The target was a bacterial DNA starvation/stationary phase protection protein.

Target sequence: MTTQETIRSAAERRLSLRSDLSAADTQDIAAGLNRLLADTFTLYLKTKNFHWHLSGPHFRDYHLMLDDQAAALIAMTDPLAERVRKLGRTTLRSVGDISRRKSLLENEADYVEPFDMLAELQEDTRHFLAELRGVHGICSAAGDVASTSLIEVWIDEAETRIWFLYEAGRSTPLL

Starting binder sequence: MPETLAEVFEELIRRAKEKNTPARKEAAKLLEQFRRNHGDKPPKEDLEILIRYLKRRKKNFKKEPDGIFEEIIRRLERFLR

Computed backbone of the complex, before any changes:
Amino acid sequence: MTTQETIRSAAERRLSLRSDLSAADTQDIAAGLNRLLADTFTLYLKTKNFHWHLSGPHFRDYHLMLDDQAAALIAMTDPLAERVRKLGRTTLRSVGDISRRKSLLENEADYVEPFDMLAELQEDTRHFLAELRGVHGICSAAGDVASTSLIEVWIDEAETRIWFLYEAGRSTPLL
Amino acid sequence: MPETLAEVFEELIRRAKEKNTPARKEAAKLLEQFRRNHGDKPPKEDLEILIRYLKRRKKNFKKEPDGIFEEIIRRLERFLR
Repeated sequence: MTTQETIRSAAERRLSLRSDLSAADTQDIAAGLNRLLADTFTLYLKTKNFHWHLSGPHFRDYHLMLDDQAAALIAMTDPLAERVRKLGRTTLRSVGDISRRKSLLENEADYVEPFDMLAELQEDTRHFLAELRGVHGICSAAGDVASTSLIEVWIDEAETRIWFLYEAGRSTPLL
Repeated sequence: MPETLAEVFEELIRRAKEKNTPARKEAAKLLEQFRRNHGDKPPKEDLEILIRYLKRRKKNFKKEPDGIFEEIIRRLERFLR
């Protein structure tokens, strides 16, 4: 057993809330949830970027699908951030915080083919799904059943988004 | 002594920035984003993801025979072997 808990700053002490989970467990869980939050915002913005810049013969279907997927992503942010706060920890405060913690790559290209947009989002969402499963394991090992319950819903939602991206992006031979 | 990934990334970013073309700007952005996000010792699967991103982004520059994306992809694939 360590002889010290992690030392918190004065600001963290003012924002703390005692938990029946250990200080080490809440630190690890909060770190995982904050990484997920950063990637959620990143994936939201990428999805909106592609939604805004779609063109071509599948425009309406892809435009509407990506709008729906972006809505699902932004809806996760408040539950993620507030779960961290309920654990007595602090969460992201800025675009800078998002940038420092995200693992997903952004796409600032002047033009992206619509099928490549879907392929990239599918890859990103599979990465995000792997992160969800990793953080779920951390929460489960600590007995944080409220966090596992939230993550289990988000896992199914991510698999739904992957499914739609896969089916919409299947190649059709040009004749 | 074998090169570290940090040394490989430094060289590739410098190489990408030797000319100011749209393809080289994009390649440098991808490499810089990845290094910032993953540090100097990413898992192998994260590098494989980066390579797939590079292959996809290369399609946006087919008319510009710069070769920078191919050069970066070959070097990273060689590092992973």

All structures and binding outcomes here were predicted by evaluating computer-built interfaces, and none was measured.

## Variant 1: Y53W and R57K

For the Y53W and R57K variant, we'd expect weaker binding than for the starting design. Both mutations lay in the binder's third helix, one enlarging an aromatic ring and the other exchanging positive side chains. Neither design could be placed reliably on the target, so contacts could not explain the difference. The starting design remained the running best.

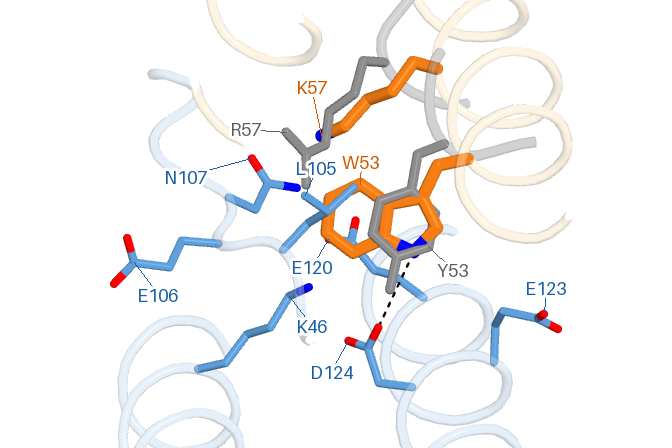
Binder mutations Y53W and R57K are shown with target residues including L105, E120 and D124, with old side chains in gray, new ones in orange and the target's in blue. In every panel, a dashed line is a polar contact in that particular model; a bond that most other predictions lack is treated as absent in the text.

## Variant 2: N37I, H38Y and Y53H

Computationally, the binder carrying N37I, H38Y and Y53H bound favorably compared with the running best. A defined binding arrangement now emerged. In helix 2, I37 rested against the target's S103, and Y38 hydrogen-bonded to that serine's backbone. In helix 3, H53 lay against the target's L105 and E120.

Isoleucine offers a nonpolar surface, while a compact, polar histidine may suit a spot bordered by both a leucine and an acid. The comparison could not apportion the credit, and all three mutations were carried forward.

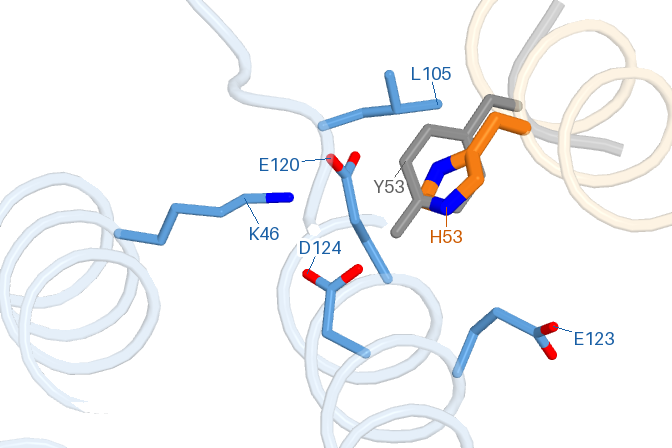
Y53H is shown with target residues K46, L105, E120, E123 and D124.

## Variant 3: L50I

With L50I, the binder likely ranked alongside the running best in affinity. Neither side chain at this helix 3 position touched the target consistently, which may explain why the change in branching mattered little. The binder's R52 lost its packing against the target's E123 at no evident cost. L50 was retained.

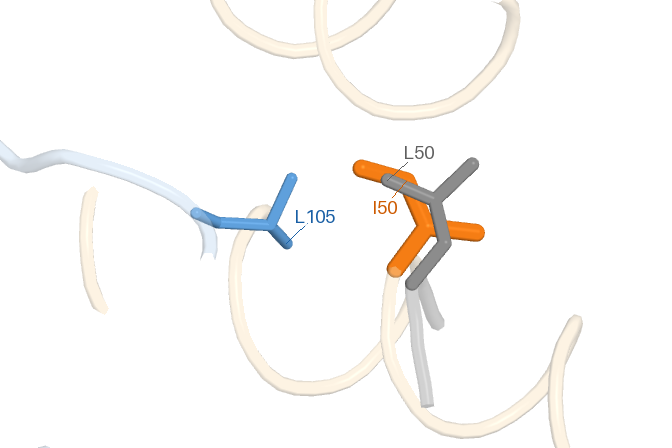
L50I is shown with the target's L105.

## Variant 4: F34H

F34H was likely a wash for binding. In helix 2, F34 had leaned on the target's L105, whereas the smaller, more polar histidine only grazed it. Full contact from this ring was apparently dispensable while the rest of the interface was intact. The running best kept F34.

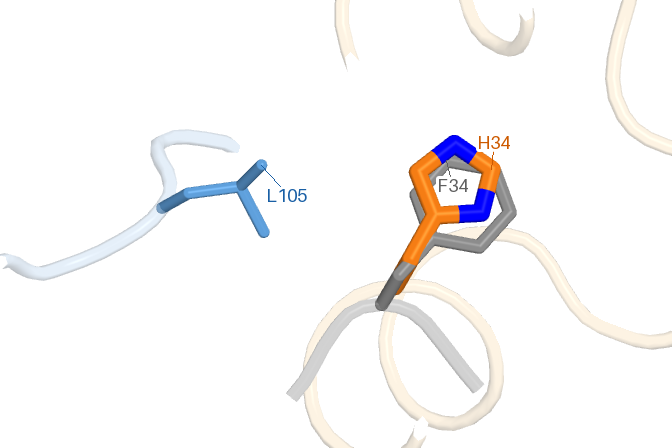
F34H is shown with the target's L105.

## Variant 5: Q33M, I49K and R57Q

For the Q33M, I49K and R57Q variant, we'd expect much weaker binding than the running best's. In helix 2, Q33 had touched the target's L105 and E106 and hydrogen-bonded to the E106 backbone. In helix 3, I49 had only brushed the target's E123 and H127. R57 had formed a salt bridge with E120, bonded to the E106 backbone and touched N107, despite the target's positive K46 nearby.

The variant had no dependable placement. Methionine cannot replace glutamine's hydrogen bonding, and glutamine cannot form a salt bridge, so either loss might have contributed. The set was discarded.

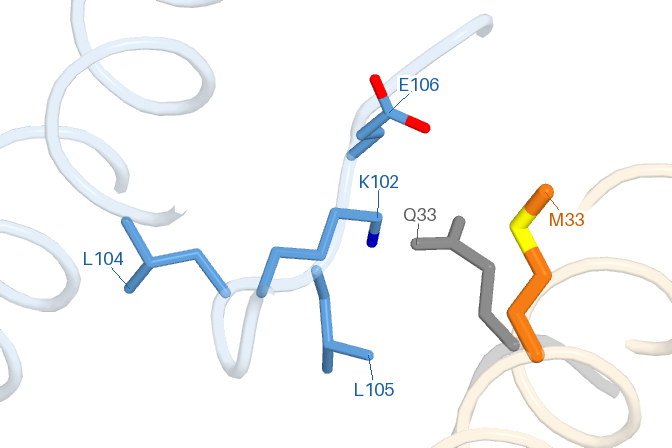
Q33M, laid onto the earlier design's pose, is shown with target residues K102, L104, L105 and E106.

## Variant 6: E26M, H53N and N60M

Computationally, the binder carrying E26M, H53N and N60M bound unfavorably compared with the running best. Two of the old residues had made only glancing contacts: E26 in helix 2 with the target's N107 and A109, and N60 in helix 3 with A109, Y111 and V112. H53 had sat more firmly against L105 and E120.

Removing its ring was a plausible cause, but the variant's position on the target was too uncertain to tell. None of these mutations was kept.

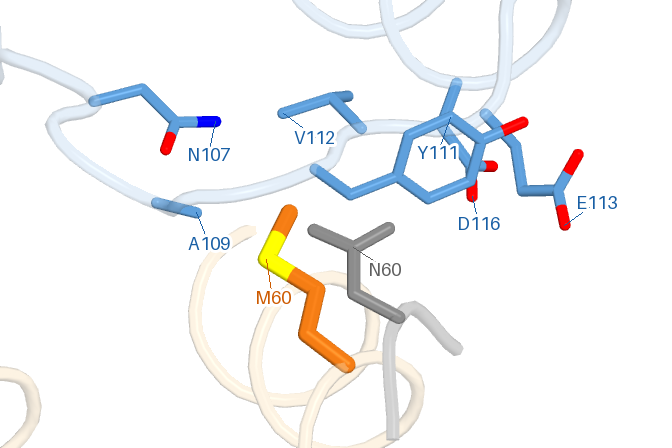
N60M is shown with target residues including A109, Y111 and V112.

## Variant 7: I37N, H53Y and N60E

With I37N, H53Y and N60E, the binder likely ranked below the running best in affinity. Two mutations restored starting residues, replacing I37 at the target's S103 and H53 at L105 and E120. The third put a negative charge beside an already acidic stretch of the target.

The binding arrangement became uncertain again. This was consistent with I37 or H53 helping to seat the binder, although N60E clouded that inference. The running best stood.

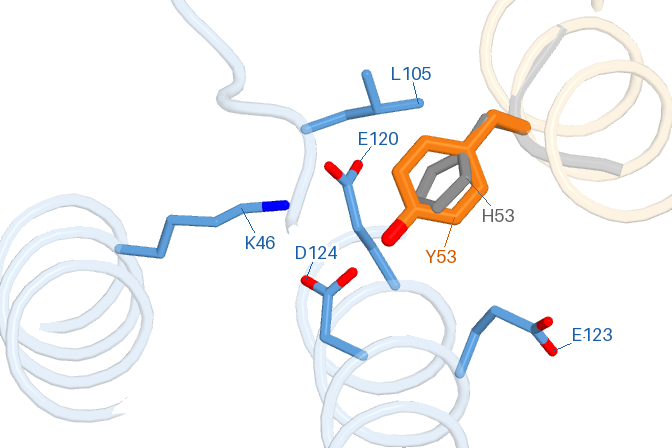
H53Y, laid onto the earlier design's pose, is shown with target residues including L105, E120 and D124.

## Variant 8: Y38H

Y38H likely made little difference to binding. The shorter histidine lost the hydrogen bond to the target's S103 backbone and found no lasting partner, and the binder's R52 again lost its packing against E123.

Because this reversion was tested alone, it suggested that the predicted gain in variant 2 came mainly from N37I, Y53H or both. Y38 stayed in place.

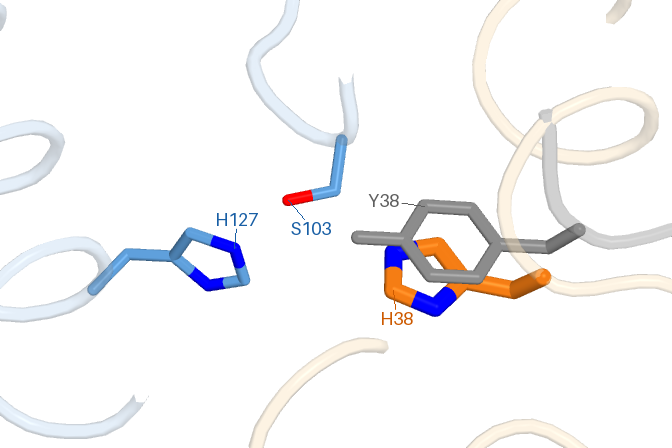
Y38H is shown with target residues S103 and H127.

## Variant 9: K29I, F34H and R56V

For the K29I, F34H and R56V variant, we'd expect binding to fall short of the running best's. K29 in helix 2 had formed a salt bridge with the target's E108, and F34 had touched L105. R56 in helix 3 had lain across A119 and E120.

The modelled complex was no longer well defined. Since F34H alone had been tolerated, suspicion fell on the lost charge at position 29, the short valine at 56, or their combination with F34H. The variant was set aside.

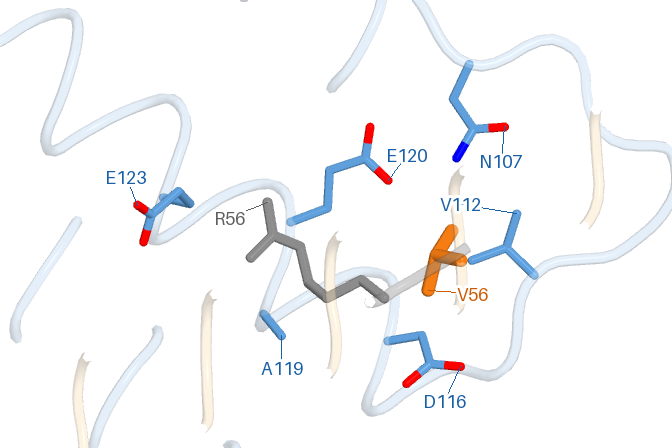
R56V is shown with target residues including D116, A119 and E120.

## Variant 10: L30H, I37A and R56K

Computationally, the binder carrying L30H, I37A and R56K bound far less well than the running best. L30 in helix 2 had made a hydrophobic contact with the target's L105, I37 had covered S103, and R56 had met A119 and E120.

No trustworthy arrangement was found for the variant. A polar ring at 30 and a mere methyl group at 37 may have stripped away useful nonpolar surface, though the lysine's effect could not be separated from theirs. All three were dropped.

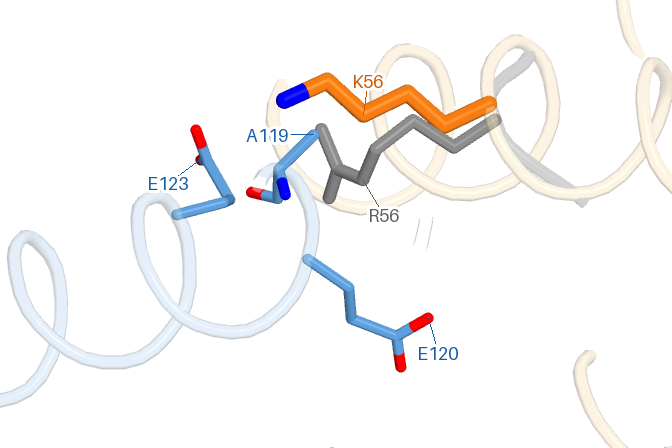
R56K, laid onto the earlier design's pose, is shown with target residues A119, E120 and E123.

## Variant 11: E26M and Q33M

With E26M and Q33M, the binder likely ranked far below the running best in affinity. E26 had only skimmed the target's N107 and A109, whereas Q33 had both touched L105 and E106 and bonded to the E106 backbone. The variant could not be positioned with confidence.

Both designs containing Q33M had now fared very poorly, hinting that the exposed backbone of this target loop needed a polar partner. E26M had also appeared in an unfavorable set, however, and neither had been tested alone. The running best was unchanged.

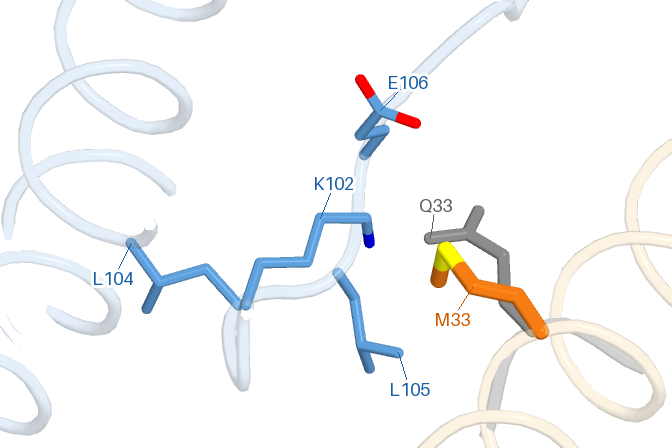
Q33M, laid onto the earlier design's pose, is shown with target residues K102, L104, L105 and E106.

## Variant 12: L30Q, F34S and Y38D

L30Q, F34S and Y38D together were likely a major setback for binding. Along helix 2, L30 and F34 had both met the target's L105, and Y38 had bonded to the S103 backbone. With polar or charged residues in their places, the binder had no clear seat on the target.

Positions 34 and 38 had each tolerated histidine, but withdrawing both hydrophobic partners of L105 at once may have been too much. These mutations were rejected.

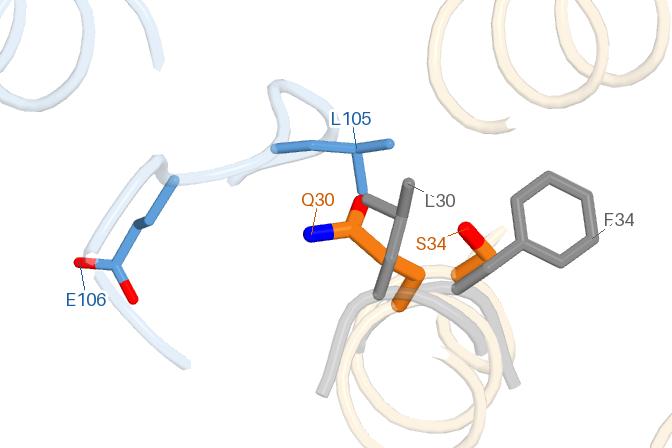
L30Q and F34S are shown with target residues L105 and E106.

## Variant 13: Q33E and R56I

For the Q33E and R56I variant, we'd expect stronger binding than the running best's. E33 preserved glutamine's packing and its bond to the target's E106 backbone. It also added a salt bridge with K102, at the price of sitting near the negative E106 side chain. I56 kept the contacts with A119 and E120 and extended them to E123, suggesting that this position needed packing surface more than charge.

Elsewhere, the binder's H53 gained contact with E123 and a hydrogen bond to D124, and N60 bonded to the E113 backbone, while K59 lost its salt bridge with D116. Either mutation could have driven the gain, and both entered the running best.

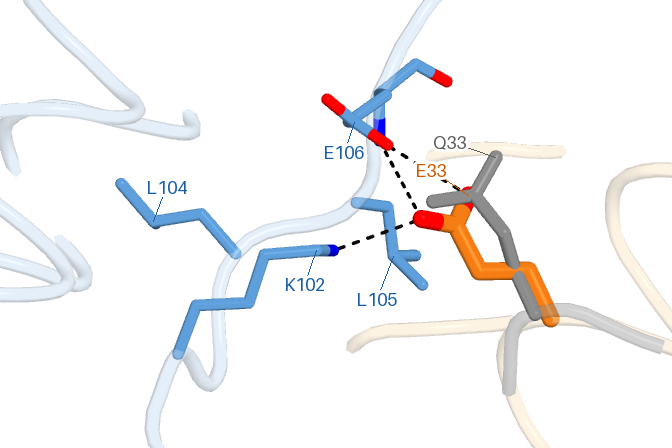
Q33E is shown with target residues K102, L104, L105 and E106.

## Variant 14: I49Y

Computationally, the binder carrying I49Y bound far better than the running best. I49 had touched only the target's H127. Tyrosine reached further, settling against L104, L105, D124 and H127 and hydrogen-bonding to both the L105 backbone and D124. Its ring and hydroxyl thus linked the target's loop to the neighboring helix, a likely reason for the large gain from one mutation.

The surrounding contacts shifted too. The binder's Y38 bonded to H127, I56 reached D116, and K59 regained its salt bridge with D116. Meanwhile H53 and I56 let go of E123, and N60 lost its bond to E113. Y49 was carried forward.

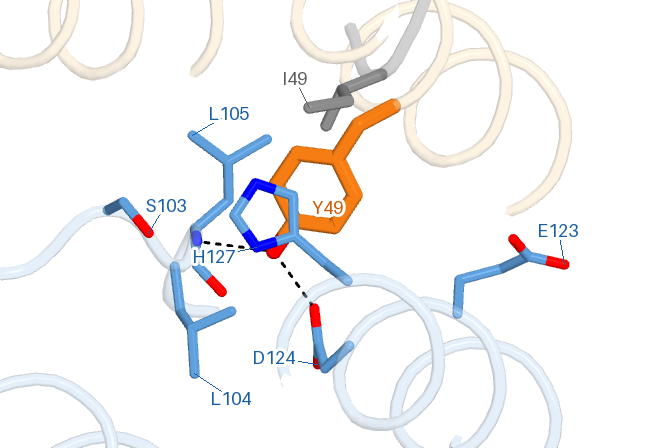
I49Y is shown with target residues including L104, L105, D124 and H127.

## Variant 15: L30W, F34W and I56F

With L30W, F34W and I56F, the binder likely ranked well below the running best, with much lower affinity. W34 still touched the target's L105, but W30 lost the leucine's contact there. F56 kept A119 and E120 and traded D116 for E123.

The binder's E33 also lost both its packing against L105 and its bond to the E106 backbone, and Y38 lost its bond to H127. The bulky rings may have crowded helix 2 away from the target's loop. None was adopted.

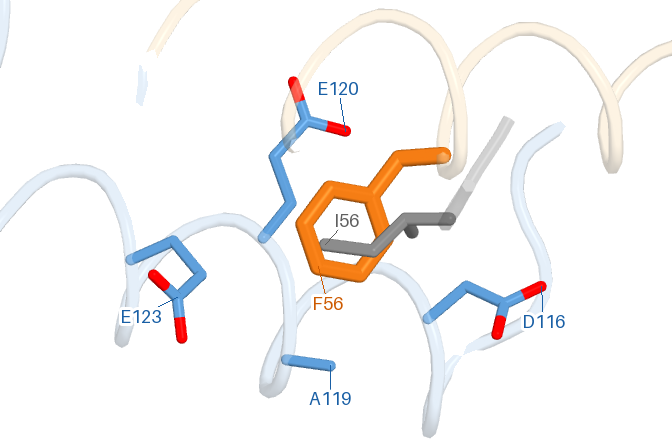
I56F is shown with target residues D116, A119, E120 and E123.

## Variant 16: R52H, I56V and N60A

R52H, I56V and N60A were likely a large step backward for binding. All three shortened side chains on helix 3. H52 still touched the target's E123 but lacked arginine's salt bridge. V56 made only light contacts where isoleucine had sat against D116, A119 and E120, and A60 could not keep asparagine's hydrogen bond to the Y111 backbone.

The binder's K59 gained packing against D116, and R57 no longer lay close to the positive K46, but these changes apparently did not compensate. The running best was retained.

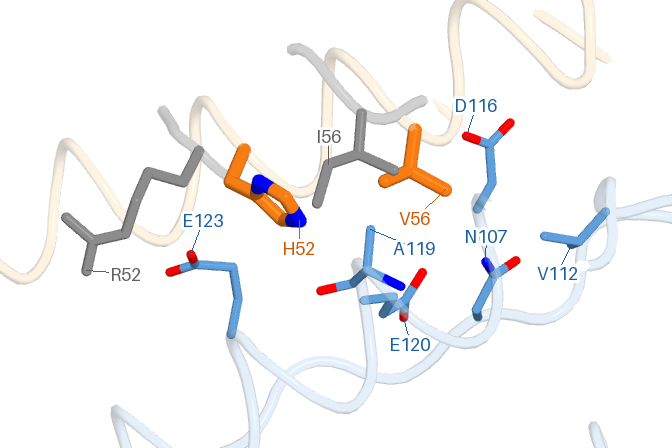
I56V and R52H are shown with target residues including D116, A119, E120 and E123.

## Variant 17: K29R, K59R and E64D

For the K29R, K59R and E64D variant, we'd expect tighter binding than the running best's. R29 kept the salt bridge with the target's E108, lay against that residue and added a hydrogen bond to the E106 backbone. Arginine's broad guanidinium group is well suited to engaging several partners. R59 in helix 3 preserved the salt bridge with D116, while loop position 64 made no persistent contact with either side chain.

The binder's E26 also gained a bond to the E108 backbone, and N60 gained contact with V112 and a bond to the E113 backbone. K29R showed the clearest local gain but was not tested alone. All three mutations were kept.

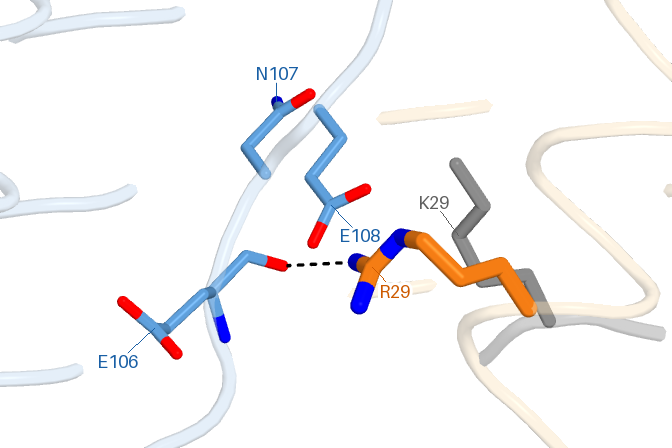
K29R is shown with target residues E106, N107 and E108.

## What the predictions favor

Variant 17 was the best design overall, with a confidently modelled interface and far stronger predicted binding than the start. It carried K29R, Q33E, N37I, H38Y, I49Y, Y53H, R56I, K59R and E64D.

Final binder sequence: MPETLAEVFEELIRRAKEKNTPARKEAARLLEEFRRIYGDKPPKEDLEYLIRHLKIRKRNFKKDPDGIFEEIIRRLERFLR

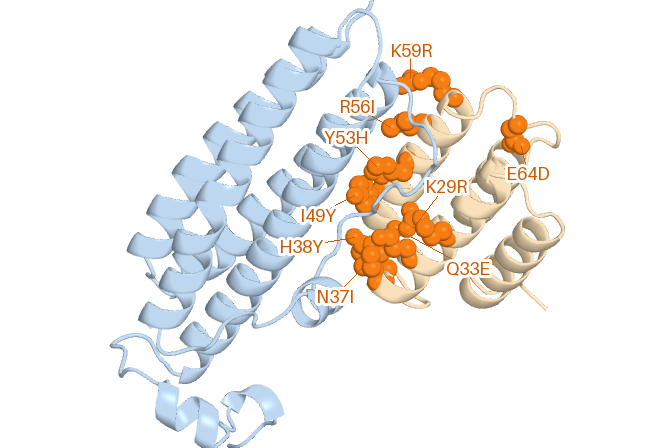
The final complex is shown with the target in pale blue, the binder in pale orange and side chains that differ from the start as orange spheres.

The predictions favored a binder whose second and third helices engaged the target's K102–E113 loop and the helix beside it. The target's L105 was the hub, surrounded by the binder's L30, E33, F34, Y49, L50 and H53. The best-supported choice was tyrosine at 49, offering a ring for packing and a hydroxyl for hydrogen bonding. Histidine at 53 and isoleucines at 37 and 56 were also favored, though only in combination with other mutations.

Around this core, the models favored matched charges, with the binder's R29, R52, R57 and R59 facing the target's E108, E123, E120 and D116, and E33 facing K102. The loop's exposed backbone drew hydrogen bonds from binder positions including 26, 29, 33, 57 and 60.

Positions 34 and 38 each tolerated histidine, and 50 tolerated isoleucine, at least before Y49 arrived. The predictions argued against sets of mutations that put polar residues or tryptophan at 30, methionine at 26 or 33, or shorter side chains at 52, 56 and 60, although none of these was tested in isolation.